User: The target is a HicB family antitoxin from a bacterial type II toxin-antitoxin system: MHAVVTQDRRWYVAECLEIAVVTQGRTLDELITNLRDAIALHLEGEDPATTGVVADPRVSLTYEVTARIG

The starting nanobody is: QVQLQESGGGLVQAGGSLTLSCAVSGLTDDNYTMGWFRQAPGKEREFVAAILWNIGYPYYTDSVKGRFTISRDNAKNTVFLQMNSLKPEDTAVYYCAAQRLVGNYYVGKPSLVDYWGQGTQVTVSS

Predicted complex (target, then binder):
């Protein structure tokens, strides 16, 4: 599962690519906490015949930053 | 009493454009995320776009990125969906949705929507 992180003023924003989940946070740690909560909410009740369910899906975050040049 | 009223649907040729509008009334505060979902025949209702948080962060499902633009006119309590470069697979009933914002995240899941509009049909012919 993949999320793209951007910064809008004082907020970090993470958008998931595979599911309709977006989170924000004042710090990257807060962002990640919110992302985990939102993913859990999205997955809740999605597979009533729970076989092969991944309890803790791995999430890759990509955060592109601009190198400052003078 | 919350009411969401869509307009602007219709029949259009592939490659064409339509603008959907959603008139919003009865919301008592600004703690709602406004957005659009759609439902094609025989399929489940799916997320399309939303305007998130106070800063108006636009968020889209991948299949419409670069083609659809969501916007909001706060003075008129109206949410818009500009649909360009329409494809036959965009054919669906489009629903305006209001979802109470809880915490610092958004989940575009129909079961979490608090208020729905009546829907407007969009048909894209090949």
């Amino acid at each position: 599962m993949h999320a793209v992180v951007t910064q809008d003023r004082r907020w970090y924003v993470a958008e998931c690519l595979e599911i309709a989940v977006v989170t924000q946070g004042r710090t990257l740690d807060e962002l990640i906490t919110n992302l985990r909560d939102a993913i859990a909410l999205h997955l809740e009740g999605e597979d009533p015949a729970t076989t092969g369910v991944v309890a803790d899906p791995r999430v890759s975050l990509t955060y592109e930053v601009t190198a400052r040049i003078g | 009493q919350v009411q969401l009223q869509e307009s602007g649907g219709g029949l259009v040729q592939a490659g064409g454009s339509l603008t959907l509008s959603c008139a919003v009334s009865g919301l008592t505060d600004d703690n709602y995320t406004m957005g659009w979902f759609r439902q094609a025949p025989g399929k489940e209702r799916e997320f399309v776009a939303a305007i998130l948080w106070n800063i108006g962060y636009p968020y889209y499902t991948d299949s419409v990125k670069g083609r659809f633009t969501i916007s909001r006119d706060n003075a008129k309590n109206t949410v818009f969906l500009q649909m360009n470069s329409l494809k036959p697979e965009d054919t669906a009933v489009y629903y305006c949705a209001a979802q109470r914002l809880v915490g610092n995240y958004y989940v575009g899941k129909p079961s979490l929507v608090d208020y729905w509009g009546q829907g407007t049909q969009v048909t894209v012919s090949s």

Where do they meet?

Advisor: The nanobody's CDR3 runs along the target strand spanning Val21 to Gln24 and reaches a helix bearing Ala38, Leu41 and His42. CDR2 covers the target's Val13, Glu15 and Val22. Numbering is sequential along each chain; here, residues from 47 upward are the nanobody's and lower ones the target's. All structures and outcomes are predictions from a model, with no binding measured.

User: Taking the starting design as the incumbent, what about Ile55Asp with Tyr105Met? Ile55, in CDR2, grazes Asp8; Tyr105, in CDR3, rests against Thr23, Asp37 and Ala38.

Advisor: The pair is predicted to boost binding and becomes the incumbent. Asp55 has no stable contact, while Met105 keeps Asp37 and Ala38. Flexible methionine may suit the helix, or aspartate an exposed spot.

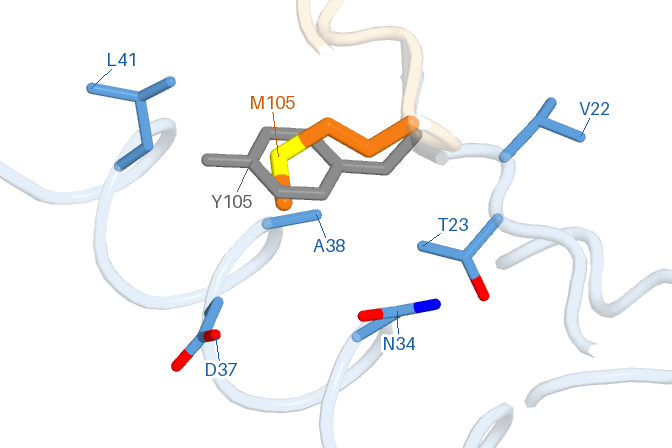
Tyr105Met near Thr23, Asp37 and Ala38, with the old side chain gray, the new orange and target residues blue. In every panel, a dashed line is a polar contact in that particular model; a bond that most other predictions lack is treated as absent in the text.

User: And Tyr57Phe with Gly108Arg? Tyr57 touches Val13 and hydrogen-bonds to Glu15; Gly108 pairs its backbone with Ala20's.

Advisor: This scores far below the incumbent, with no reliable placement. Losing the hydroxyl or crowding the backbone pairing could be responsible.

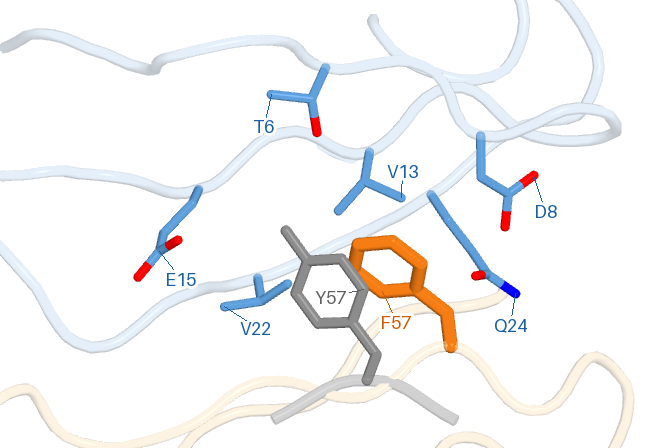
Tyr57Phe near Val13 and Glu15.

User: Leu101Tyr with Tyr106Phe? In CDR3, Leu101 has no lasting contact, and Tyr106 pairs backbones with Val22.

Advisor: The variant scores above the incumbent and replaces it. Tyr101 hydrogen-bonds to Gln24, and Phe106 adds packing against Val22. Trp53 loses contacts, but Leu52 now touches Gln24, and Asn54 and Asp55 hydrogen-bond to it. This polar network may explain the gain.

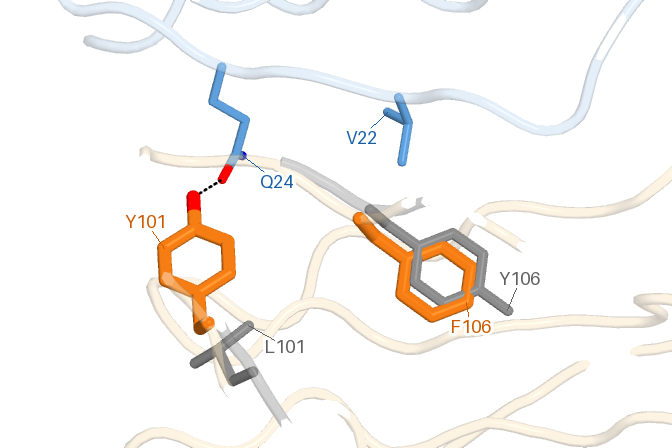
Tyr106Phe and Leu101Tyr beside Val22 and Gln24.

User: Tyr57Phe, Tyr59Asn and Val107Leu together? Tyr57 bonds to Glu15, Tyr59 covers Glu15 and Ala20 through Val22 while hydrogen-bonding to Val21's backbone, and Val107 touches Val21, Ala38 and His42.

Advisor: They are computed to be strongly unfavorable, leaving no dependable pose. Stripping a hydroxyl and a ring from CDR2 may cost too much, though Leu107 could contribute.

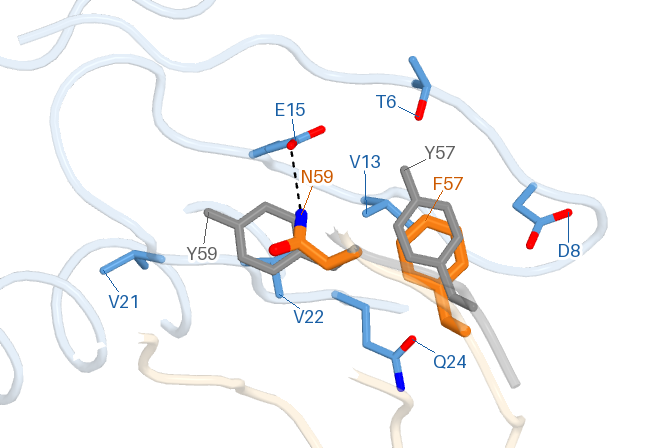
Tyr57Phe and Tyr59Asn near Val13, Glu15 and Val22.

User: What of Leu52Met, Arg100Lys and Val107Ile? Leu52 touches Val22 and Gln24, Arg100 nothing consistently, and Val107 sits between strand and helix.

Advisor: These are predicted to boost binding, and all carry forward. Met52 keeps the same partners, Lys100 stays free, and Ile107 adds Leu41, although Asn104 loses a hydrogen bond to Glu30. Isoleucine's extra carbon plausibly fills the hydrophobic groove better, but its effect isn't isolated.

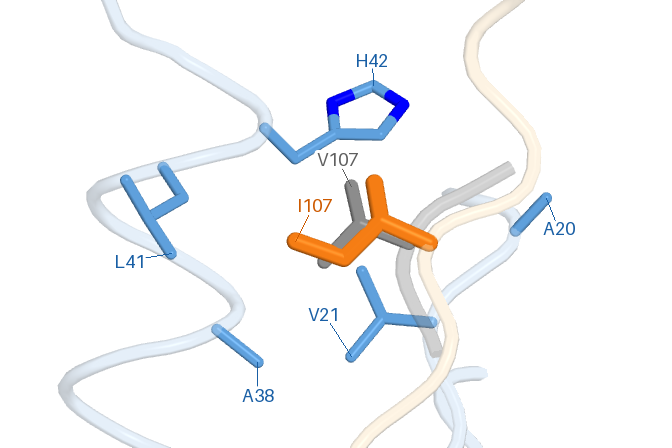
Val107Ile among Val21, Ala38, Leu41 and His42.

User: Tyr57His with Tyr59Leu? Both tyrosines touch Glu15, with Tyr57 also reaching Asp8 and Val13.

Advisor: That scores below the incumbent. His57 touches only Val13, Leu59 only Glu15 and Val22, and both tyrosine hydrogen bonds disappear. The smaller side chains probably cover the sheet less well.

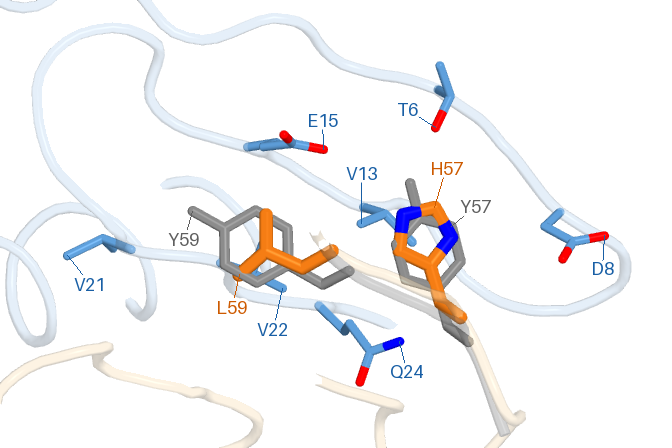
Tyr59Leu and Tyr57His near Val13, Glu15 and Val22.

User: Tyr101Glu with Asn104Gln? Tyr101 hydrogen-bonds to Gln24; Asn104 touches Trp11 and pairs backbones with Gln24.

Advisor: The combination is computed to be unfavorable. Gln104 keeps those contacts and adds a hydrogen bond to Asn34, but Glu101 engages nothing and Met105 slips off Leu41. The losses apparently outweigh the new bond.

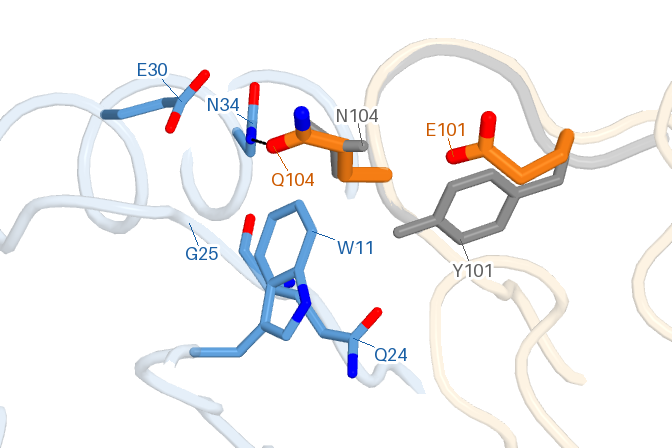
Asn104Gln and Tyr101Glu near Trp11, Gln24 and Asn34.

User: How about Asp55Asn, Phe106Trp and Gly108His? Asp55 now touches Trp11 and bonds to Gln24 and, through backbone, Arg9, despite Asp8's like charge nearby. Phe106 and Gly108 pair with Val22 and Ala20.

Advisor: They are predicted to diminish binding sharply, and the model finds no convincing pose. Added bulk at two strand-pairing positions is a plausible cause.

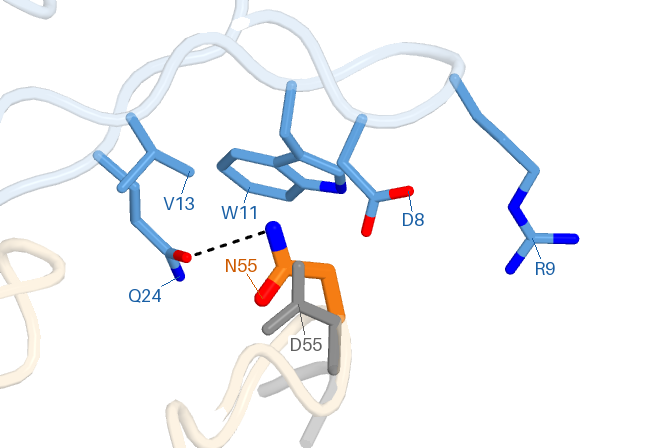
Asp55Asn near Asp8, Arg9, Trp11 and Gln24.

User: Tyr57His with Tyr59Phe? The tyrosines hydrogen-bond to Glu15 and Val21's backbone, respectively.

Advisor: This scores about level with the incumbent, which stays. His57 bonds to Glu15, and Phe59 keeps the tyrosine's packing without its hydrogen bond; the Lys65 salt bridge to Glu15 goes. Since His57 fares worse with Leu59, the ring at 59 seems to matter.

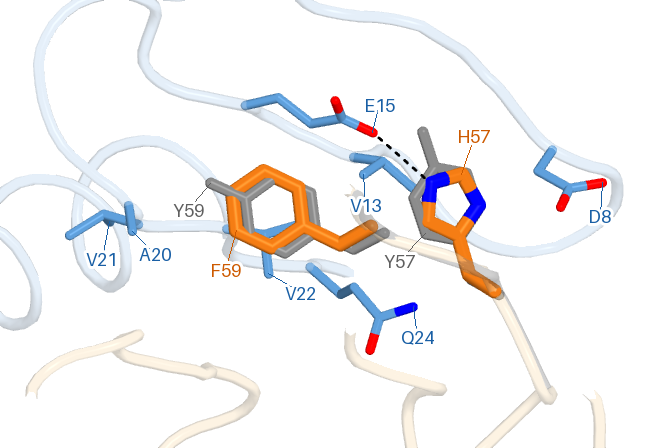
Tyr59Phe and Tyr57His near Val13, Glu15 and Val21.

User: Asp55Ile with Gly108Leu? Asp55 contacts Arg9, Trp11 and Gln24, and Gly108 lies against Ala20.

Advisor: The pair is computed to be highly unfavorable, with no trustworthy pose. The starting design docks with Ile55, so suspicion falls on Leu108, perhaps for lack of room.

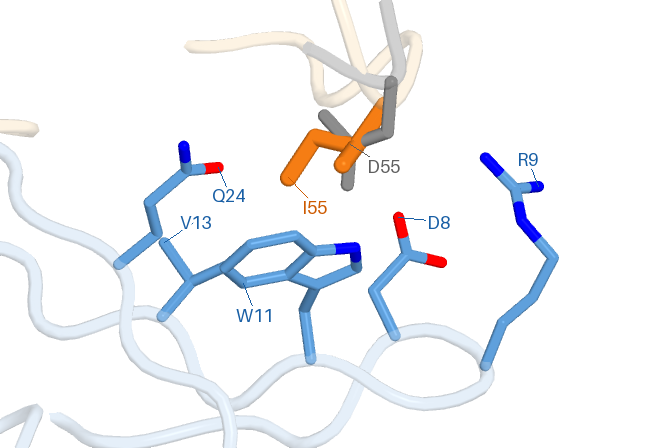
Asp55Ile near Arg9, Trp11 and Gln24.

User: Tyr59His with Asn104Thr? Tyr59 spans Glu15 and the strand; Asn104 touches Trp11 and Gln24.

Advisor: It scores far below the incumbent and has no settled pose. A smaller polar ring or branching near the paired backbone might fit poorly, but no contacts are available to tell.

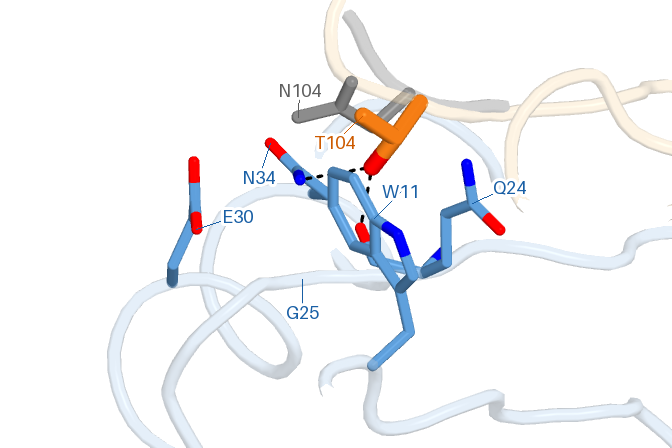
Asn104Thr near Trp11 and Gln24.

User: Met52Ile, Met105Phe and Phe106Tyr? Met52 touches Val22 and Gln24, Met105 lies on Asp37, Ala38 and Leu41, and Phe106 on Val22.

Advisor: These are predicted to diminish binding greatly. Ile52 loses Gln24, Phe105 trades Asp37 for Thr23, and Tyr106 keeps only its backbone pairing. Asn54 and Asp55 also release Gln24, suggesting that this network depends on nearby packing.

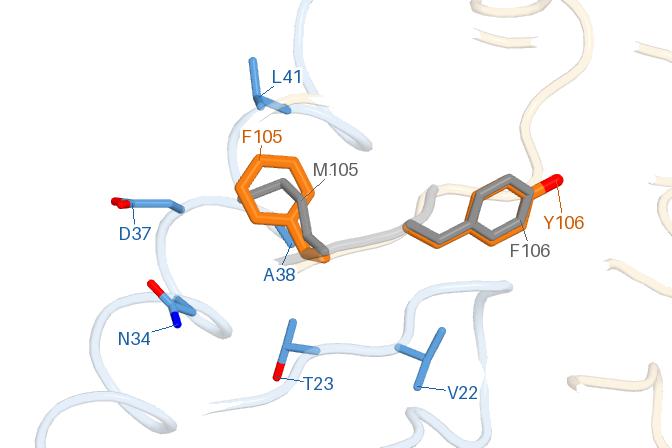
Met105Phe and Phe106Tyr near Val22, Thr23 and Ala38.

User: Tyr57Arg, Gly103Ser and Phe106Leu? Tyr57 bonds to Glu15, Gly103 brushes Asn34, and Phe106 sits on Val22.

Advisor: The set is computed to be very unfavorable, without a reliable pose. Arginine might seem suited to the nearby acids, but losing two aromatic rings may matter more.

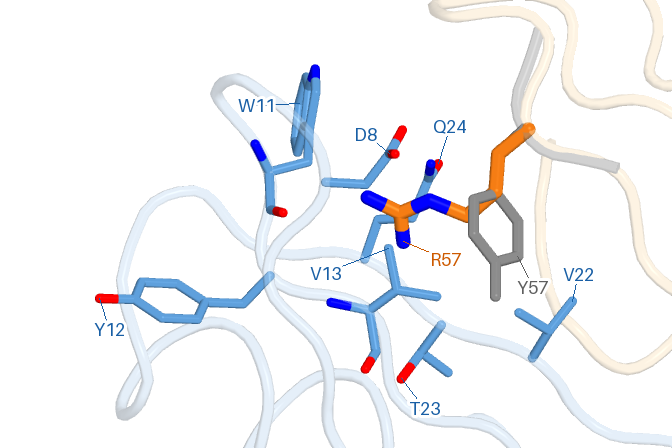
Tyr57Arg near Asp8, Val13 and Val22, with the variant laid onto the incumbent's pose.

User: Met105Tyr with Phe106Leu? Met105 lies along the helix, and Phe106 against Val22.

Advisor: This scores far below the incumbent. Tyr105 adds Thr23 and Asn34, and Leu106 keeps Val22, yet Tyr59 loses Val21 and the framework's Phe47 loses Ala20. The edits may shift the nanobody, gaining local contacts at a cost elsewhere.

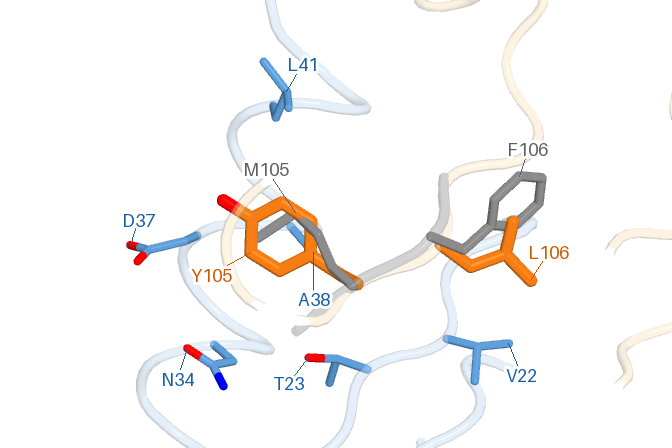
Met105Tyr and Phe106Leu near Val22, Thr23 and Asn34.

User: Asn104Ala with Met105Phe? Asn104 rests on Trp11 and Gln24, and Met105 on Asp37, Ala38 and Leu41.

Advisor: They are predicted to diminish binding. Ala104 keeps only the backbone bond to Gln24, and Phe105 adds Thr23. That addition probably cannot offset the packing lost at 104.

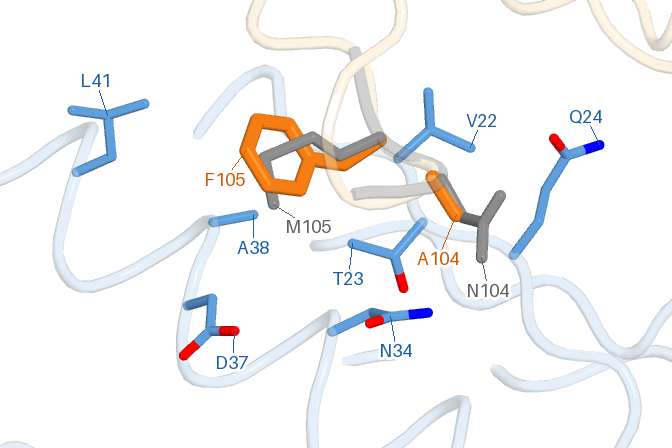
Met105Phe and Asn104Ala near Thr23, Gln24 and Ala38.

User: Asn54Glu with Tyr59Ile? Asn54 touches Trp11 and bonds to Gln24; Tyr59 covers Glu15 and the strand.

Advisor: The result is computed to be strongly unfavorable. Glu54 retains only Trp11 and Ile59 only Val22, while Met52 and Phe106 come off Val22. The hydrophobic cluster appears to loosen.

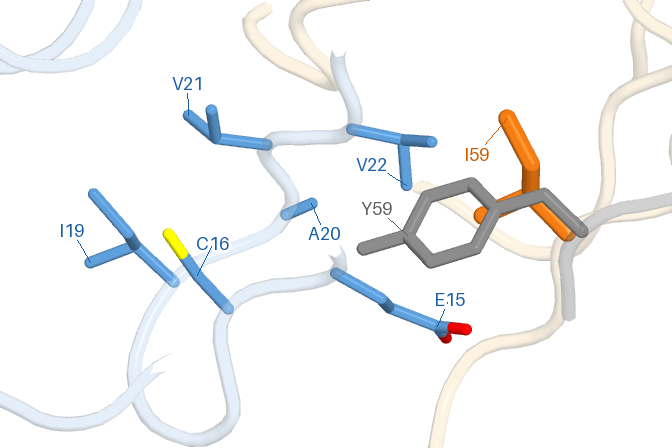
Tyr59Ile near Glu15, Ala20, Val21 and Val22.

User: Tyr57Asn with Leu112Trp? Tyr57 contacts Asp8, Val13 and Glu15; Leu112, in CDR3, just skims Leu41.

Advisor: The variant scores far below the incumbent, with no credible pose. Asparagine may be too short to reach Glu15, or tryptophan too large at the rim.

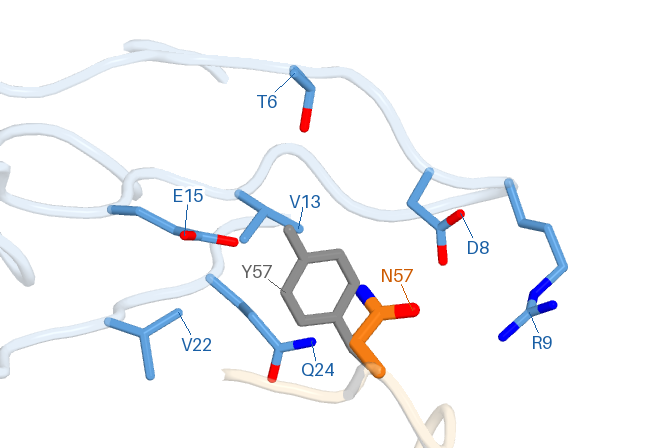
Tyr57Asn near Asp8, Val13 and Glu15, with the variant laid onto the incumbent's pose.

User: Met52His with Asn104Val? Both original residues touch Gln24, with Met52 also on Val22 and Asn104 on Trp11.

Advisor: These are predicted to diminish binding severely, and placement becomes uncertain. Histidine may be too polar against Val22, and valine, like threonine, branches close to the backbone.

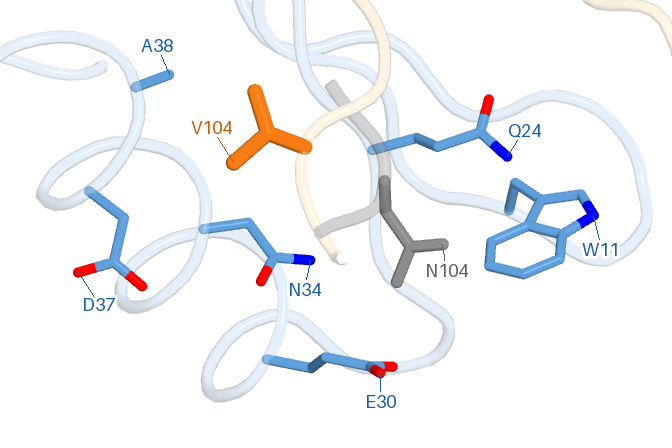
Asn104Val near Trp11 and Gln24.

User: Asp55Glu with Tyr59Phe? Asp55 hydrogen-bonds to Gln24 and Arg9, and Tyr59 to Val21's backbone.

Advisor: This scores below the incumbent. Glu55 gains a salt bridge to Arg9 but gives up Gln24, and Phe59 loses Val21. Since Phe59 is tolerated alongside His57, the lost Gln24 bond may be the larger cost.

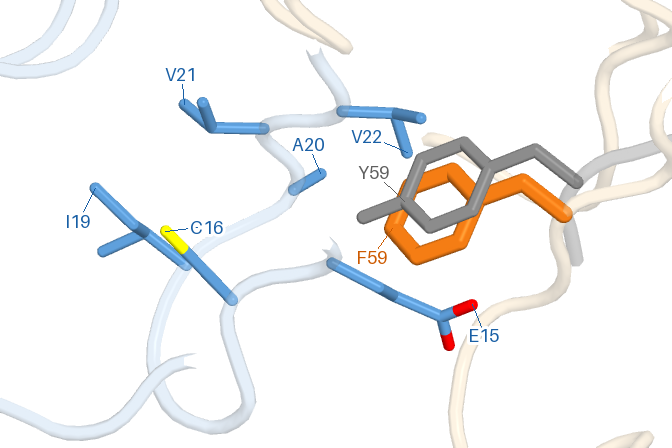
Tyr59Phe near Glu15, Ala20, Val21 and Val22.

User: Which design is best overall?

Advisor: The incumbent, carrying Leu52Met, Ile55Asp, Arg100Lys, Leu101Tyr, Tyr105Met, Tyr106Phe and Val107Ile. It scores far above the start, with a confidently predicted interface: QVQLQESGGGLVQAGGSLTLSCAVSGLTDDNYTMGWFRQAPGKEREFVAAIMWNDGYPYYTDSVKGRFTISRDNAKNTVFLQMNSLKPEDTAVYYCAAQKYVGNMFIGKPSLVDYWGQGTQVTVSS

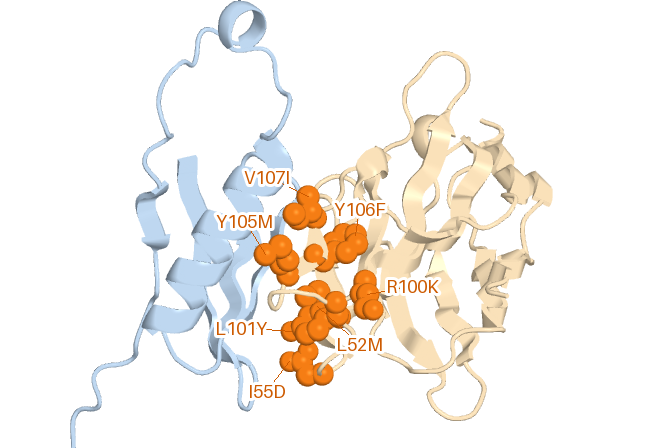
The whole final complex, with the target pale blue, the nanobody pale orange and changed side chains as orange spheres.

User: What does this target want from a binder?

Advisor: The predictions favor a CDR3 that extends the target's sheet, with Asn104, Phe106 and Gly108 pairing backbones with Gln24, Val22 and Ala20. They favor flexible Met105 and branched Ile107 against the helix, Met52 and Phe106 on Val22, and polar Asn54, Asp55 and Tyr101 around Gln24. Position 57 does best with a ring that can hydrogen-bond to Glu15, and 59 with tyrosine or phenylalanine.

The predictions argue against bulky replacements for Gly108, threonine or valine at 104, a return to aromatics at 105, replacing Phe106, and smaller side chains at 59. Because every variant combines edits, these preferences for individual positions remain inferences.